The target is subunit 31 of Mediator, the RNA polymerase II coactivator complex, from Galdieria. The site is a helical surface together with the loop at the protein's N-terminus, and the binder is a nanobody.

Target sequence: MEHSPITEKERFELELELLESFANPMYIHYLAQSGLLDDPAFQRYLHYLQYWQRKPYVYYVEFPHALAFLKLLQVESFRQAMKRQEFALMVYQQQVCSEITCNGK

Starting nanobody: QVQLVESGGGLVQAGGSLRLSCAASGITVSTNIMAWYRQDPGKQRALVARIYSSGSTKYDDSVKGRFTISRDNAKNTVHLQMNSLKPEDTAVYYCNALLLIEALSYWGQGTQVTVSS

Modelled complex:
Amino acid sequence: MEHSPITEKERFELELELLESFANPMYIHYLAQSGLLDDPAFQRYLHYLQYWQRKPYVYYVEFPHALAFLKLLQVESFRQAMKRQEFALMVYQQQVCSEITCNGK
Amino acid sequence: QVQLVESGGGLVQAGGSLRLSCAASGITVSTNIMAWYRQDPGKQRALVARIYSSGSTKYDDSVKGRFTISRDNAKNTVHLQMNSLKPEDTAVYYCNALLLIEALSYWGQGTQVTVSS
Repeated sequence: MEHSPITEKERFELELELLESFANPMYIHYLAQSGLLDDPAFQRYLHYLQYWQRKPYVYYVEFPHALAFLKLLQVESFRQAMKRQEFALMVYQQQVCSEITCNGK
Repeated sequence: QVQLVESGGGLVQAGGSLRLSCAASGITVSTNIMAWYRQDPGKQRALVARIYSSGSTKYDDSVKGRFTISRDNAKNTVHLQMNSLKPEDTAVYYCNALLLIEALSYWGQGTQVTVSS
């Protein structure tokens, strides 16, 4: 099977796209259910992606929640909890409520 | 061992349709980045359509509205529905799997698409 290295431009663009997908808690739930979040290689990759927290990479991130969820993904209890649909829906609802004021209203 | 096998190419008249298929083994299409590229003789492969693990898609401007990338996770296949074909769509079409963790792209053998006027 033919294979080739990815370019640095491809890595930057595709890792940013992957990172920004983490702003969607239901996508994180999908990854948890697939078993990928339990894979040690993927866990090391999630740790590696934390370079987007630092300058200058952080300036390219459009959805700040992606960075917050990336930090949470470093925590085993969060990865395990995201396997449960009710927990993932709660996280999603909290995100929507923070965008729309839900206090007493 | 990663394998990507394209099928569905052929000869079609302008305005017609084709559906390309890519059977994947050794990787899971639903958790990796899958794409279709095309290549004219003497040129580099150019992105036609990409589907991300999230289900998000990206298309080259020349094919937007005419081509649709999709996947069938149960059969571990990726498809390219090609409608309203034009002679300039004539090329060899390649299935591509991009595994970010490995920093590698894998390629199929290609399938010829020929659009006659």

Nothing here is measured in a lab: structures and outcomes alike come from computer prediction. Numbering is sequential along each chain rather than by an antibody scheme, and every substitution is in the nanobody.

At the start, CDR1 and CDR2 meet the target's L14, E17, Y27 and Y30. CDR3 reaches across to target F42 and Y45, then runs alongside the N-terminal loop, from I6 back to M1.

Trial 1 makes two CDR3 substitutions, I101V and L104V. I101 rests against target F42 and Y45, and L104 against target H3. Predicted affinity rises, and the pair becomes part of the running best. Both valines keep the same partners, while binder T31 picks up a contact with target L36. Smaller hydrophobic side chains may let the loop settle more comfortably, but neither can be credited separately.

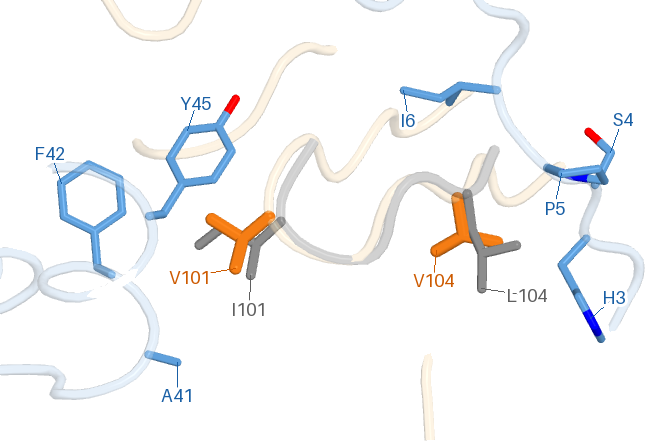
I101V and L104V near target H3, F42 and Y45, with old side chains in gray, new ones in orange and target residues in blue. Only one of the repeated predictions is pictured each time, with dashes for its possible hydrogen bonds; a bond that most other predictions lack is treated as absent in the text.

Trial 2 is S53N in CDR2, where the serine both hydrogen-bonds to target Y27 and lies against it. The variant comes out behind in the prediction, so serine stays. Asparagine keeps the hydrogen bond but loses the packing. Its longer amide may be an awkward fit this close to the ring.

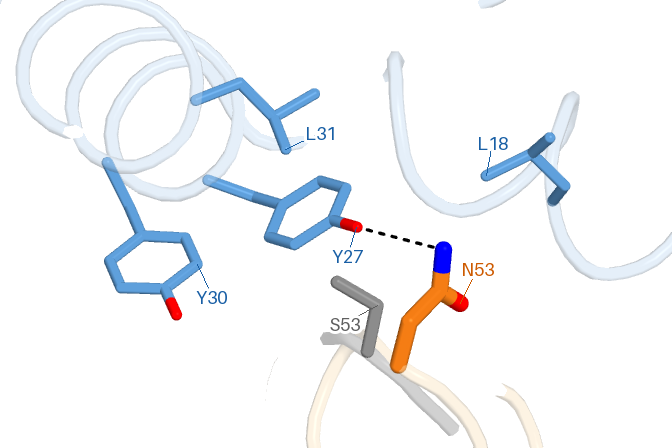
S53N beside target L18, Y27, Y30 and L31.

Trial 3 combines T31R in CDR1 with S54T in CDR2. T31 touches target L36, and S54 touches target Y27. The calculation strongly disfavors the pair, and both are dropped. R31 hydrogen-bonds to the backbone of target S34, and T54 still contacts Y27. However, binder S30 loses its backbone hydrogen bond to target Y30, S53 its packing with Y27, and V101 its contact with target F42. Losses this scattered suggest that the added bulk shifts the whole binder a little.

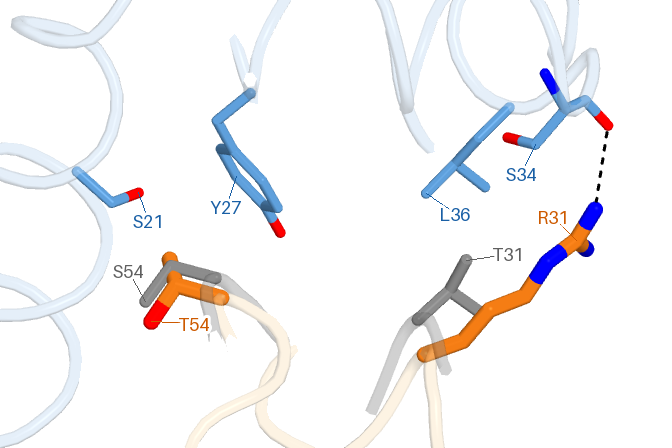
T31R and S54T with target S21, Y27, S34 and L36.

Trial 4 is I33N, replacing a CDR1 isoleucine that sits against target L14. It comes out ahead in the prediction and joins the running best. N33 still touches L14, and the differences appear elsewhere: binder S54 gains a hydrogen bond to target E17, L98 gains contact with target E10, and S53 stops packing against Y27. A polar residue beside a leucine is not an obvious improvement, so the benefit may come from how the neighboring loops resettle.

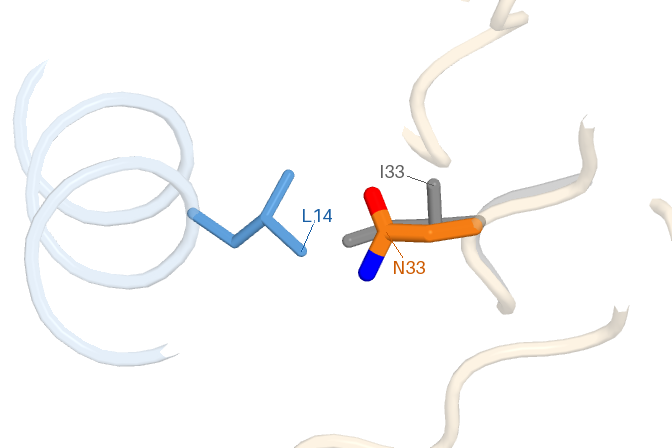
I33N next to target L14.

Trial 5 pairs Y52R in CDR2 with A103N in CDR3. Y52 lies against target L14 and E17, while A103 touches target I6 and shares a backbone-to-backbone hydrogen bond with it. The calculation favors the pair, and both carry forward. R52 keeps the tyrosine's partners, and N103 trades I6 for a hydrogen bond to target R11. Binder L100 adds a backbone hydrogen bond to R11 while leaving target L18, S56 bonds to target E17, and V101 reaches target A41. The new polar links are a plausible source of the gain. Arginine also suits an acidic neighbor like E17, though no salt bridge is modelled.

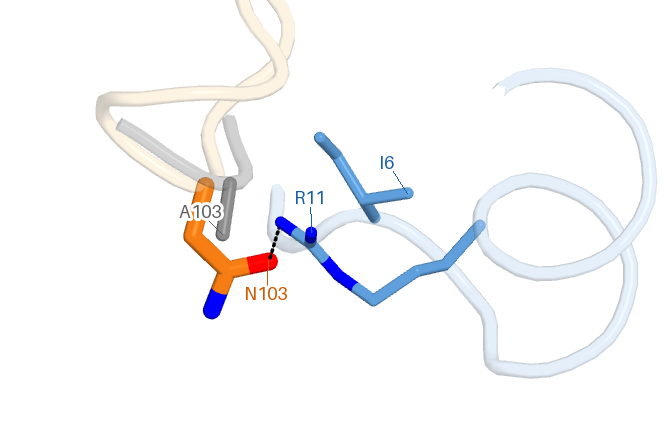
A103N with target I6 and R11.

Trial 6 is Y106F, at the end of CDR3, where the tyrosine rests on target M1 and H3. Predicted affinity is essentially unchanged, and the running best keeps tyrosine. Phenylalanine makes the same contacts, which suggests that the hydroxyl contributes little.

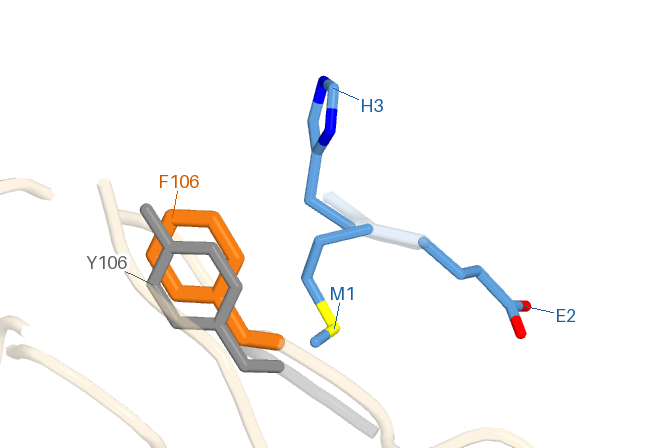
Y106F alongside target M1, E2 and H3.

Trial 7 is Y106Q, exchanging that same ring on target M1 and H3 for a flexible amide. Predicted affinity falls, and the substitution is discarded. Glutamine hydrogen-bonds to the backbone of target E2 but gives up both packing contacts. Taken with the phenylalanine result, this implies that a broad aromatic face is worth more here than an added hydrogen bond.

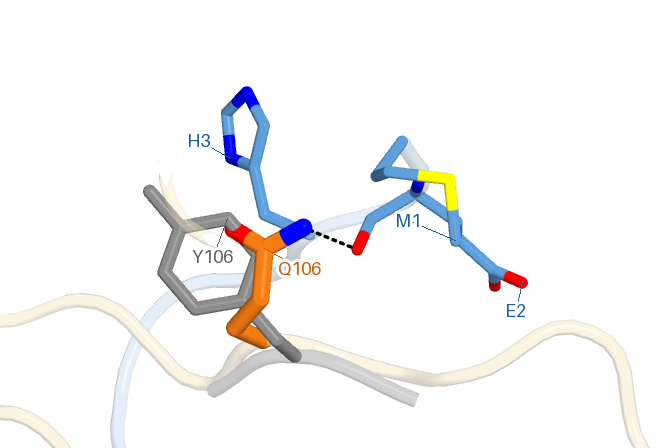
Y106Q alongside target M1, E2 and H3.

Trial 8 is S105E. This CDR3 serine pairs its backbone with that of target S4. The variant comes out far behind in the prediction and is not kept. No reliable binding pose emerges, so there are no new contacts to interpret. Glutamate could in principle make the same backbone bond, which points to its side chain: it may crowd the N-terminal loop, or be repelled by nearby target E10.

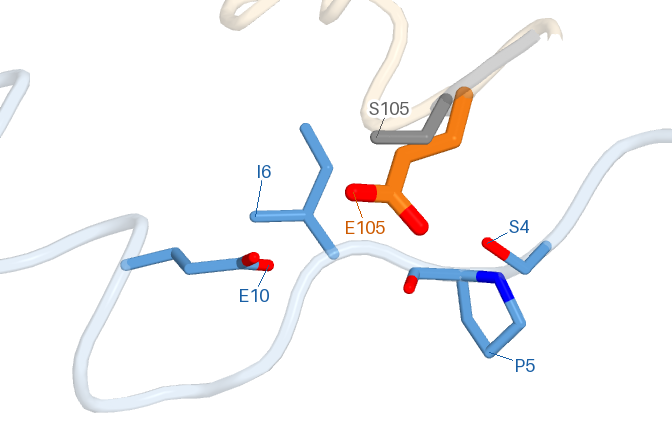
S105E, with the variant laid onto the earlier design's pose, near target S4, P5, I6 and E10.

Trial 9 is V104I, adding one carbon to the valine that touches target H3. The calculation shows no real preference, so valine remains. Isoleucine contacts the same histidine, and the extra carbon apparently finds nothing useful to do.

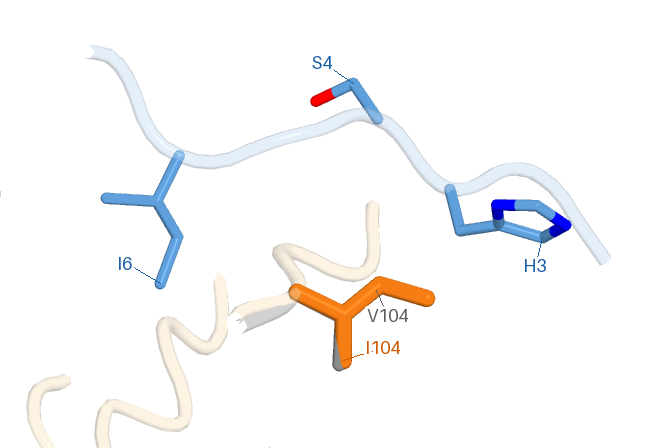
V104I near target H3, S4 and I6.

Trial 10 combines S53G with N103Y. S53 hydrogen-bonds to target Y27, and N103 to target R11. Predicted affinity falls sharply, and neither is adopted. The complex can no longer be modelled with confidence. Glycine has no hydroxyl to offer, and tyrosine puts a large ring where a compact amide was, so two separate polar anchors are probably disturbed at once. Their shares of the loss cannot be separated.

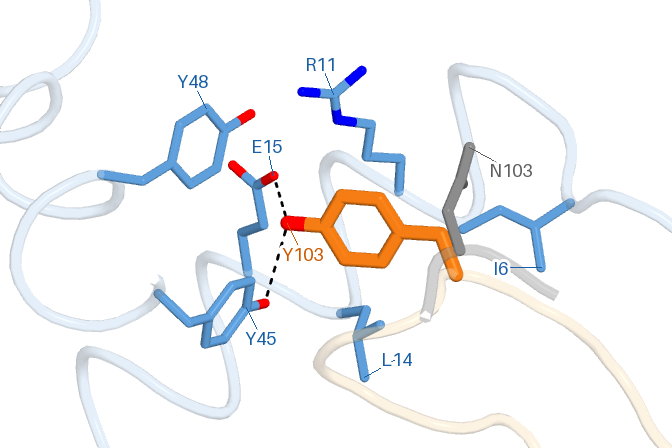
N103Y among target I6, R11, L14, E15, Y45 and Y48.

Trial 11 is N103A, returning the residue that bonds to target R11 to its starting identity while R52 stays in place. This is heavily disfavored by the calculation, and asparagine is retained. Alanine recovers the backbone hydrogen bond and packing with target I6, but the bond from this position to R11 is gone, and binder W107 loses a contact with target H3. This isolates N103 as important in the present background, most likely because its amide can engage the arginine. It gives no comparable support for R52.

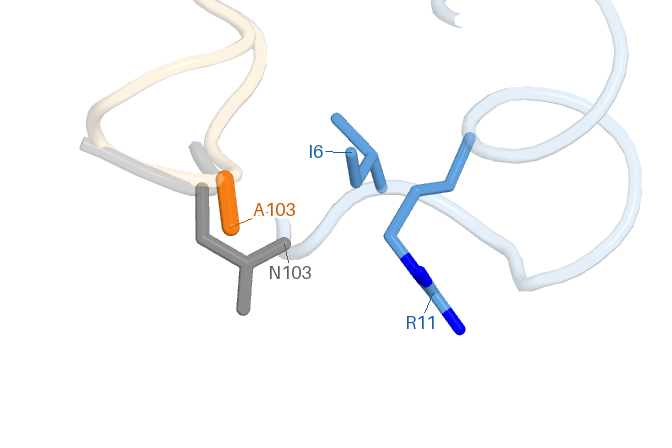
N103A with target I6 and R11.

Trial 12 makes T31K in CDR1 and L99V in CDR3. T31 rests against target L36, whereas L99 only grazes target I6. The pair comes out behind in the prediction, leaving the running best as it is. K31 makes just glancing contact with target S34 and L36, and V99 remains marginal. Binder S30 loses its backbone hydrogen bond to target Y30, and V101 loses target A41. The S30 bond also disappears in the T31R variant, hinting that long, positively charged side chains unsettle CDR1, although each comes with a second substitution.

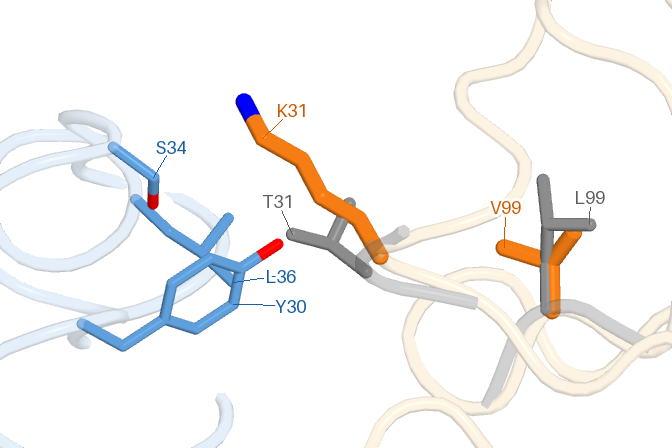
T31K and L99V, shown with target Y30, S34 and L36.

Trial 13 is L100D with S105G, both in CDR3. L100 nestles among target R11, L14, E15 and Y45 and bonds to R11 through its backbone, while S105 pairs with the backbone of target S4. The calculation disfavors this by a wide margin, and both are dropped. The binder adopts a different pose, with D100 against target E8 and F12 and G105 making no consistent contact. Aspartate would put a negative charge beside L14 and E15, and glycine may loosen the backbone pairing. Either could destabilize the original arrangement.

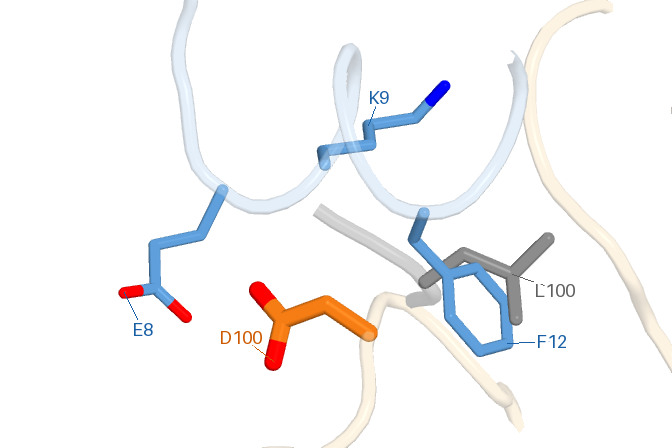
L100D with target E8, K9 and F12, the old binder laid onto the new pose.

Trial 14 combines T31I and S54Y. T31 touches target L36, and S54 lies against target Y27 while hydrogen-bonding to E17. Predicted affinity drops steeply, so the running best stands. Here too the pose changes: I31 contacts target M26, Y27 and Y30, and Y54 contacts target A23 and F63. The larger, more hydrophobic side chains may not fit the original arrangement, and their new contacts apparently do not make up for leaving it.

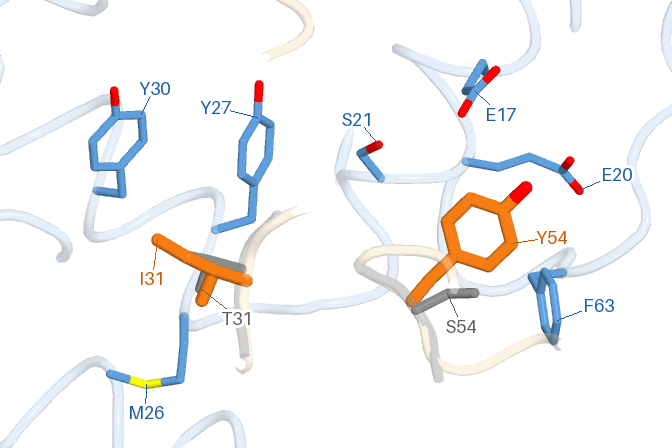
T31I and S54Y near target E17, E20, S21, M26, Y27, Y30 and F63, the old binder laid onto the new pose.

Trial 15 puts S53R together with S105E, replacing the serines that bond to target Y27 and to the backbone of target S4. The result is far behind in the prediction, and both serines stay. No dependable pose is found. S105E has that effect alone, so little can be inferred about R53 beyond its failure to rescue the design.

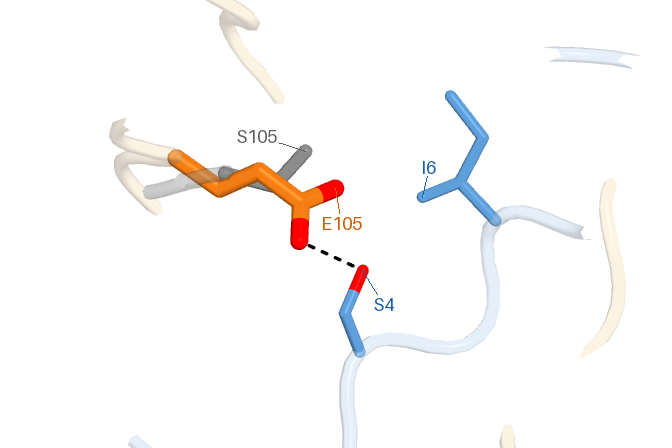
S105E near target S4 and I6.

Trial 16 combines S53T with L98K. S53 hydrogen-bonds to target Y27, and L98, in CDR3, lies against target I6, E10 and L14. Predicted affinity falls a long way, and the pair is set aside. T53 preserves the hydrogen bond, and K98 keeps all of leucine's partners while adding a salt bridge to E10. Yet binder S56 loses its bond to target E17, and W107 loses both its contact with target H3 and its bond to S4. A charge between I6 and L14 may cost more than the salt bridge returns, though threonine's extra methyl could also contribute.

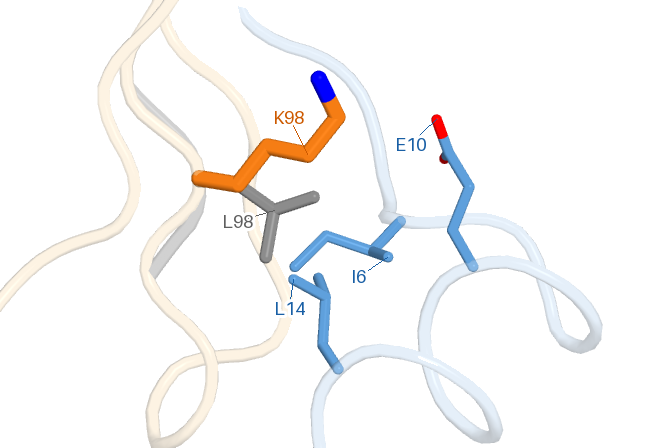
L98K with target I6, E10 and L14.

The overall best is the design from trial 5, carrying I33N, Y52R, I101V, A103N and L104V. It comes out far ahead of the start in the prediction, and its interface is modelled with confidence.

Final nanobody: QVQLVESGGGLVQAGGSLRLSCAASGITVSTNNMAWYRQDPGKQRALVARIRSSGSTKYDDSVKGRFTISRDNAKNTVHLQMNSLKPEDTAVYYCNALLLVENVSYWGQGTQVTVSS

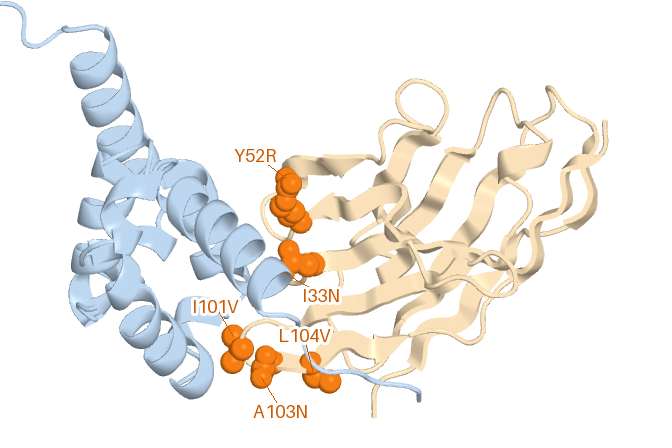
The whole final complex, with the target in pale blue, the binder in pale orange and side chains that differ from the start as orange spheres.

On this target, the predictions favor a binder that follows the N-terminal loop closely while gripping the helices. Along the loop, that means backbone hydrogen bonds from binder S105 and W107 to target S4 and E2, a salt bridge from binder R45 to E2, valine or isoleucine at 104, and an aromatic ring at 106. On the helices, the favored design places hydrophobic L98, L100 and V101 across target I6, L14, F42 and Y45, with N33 and R52 also bordering L14. Its polar anchors are N103 to target R11, which has the clearest individual support, S54 and S56 to target E17, S53 to target Y27, and S30 to target Y30.

The predictions argue against glutamate at binder position 105, alanine at 103, glutamine at 106 and asparagine at 53. With less certainty, since the substitutions come in pairs, they also discourage larger side chains at 31 and 54 and charges at 98 and 100. An added hydrogen bond or salt bridge tends not to be favored when it comes at the expense of the contacts around it.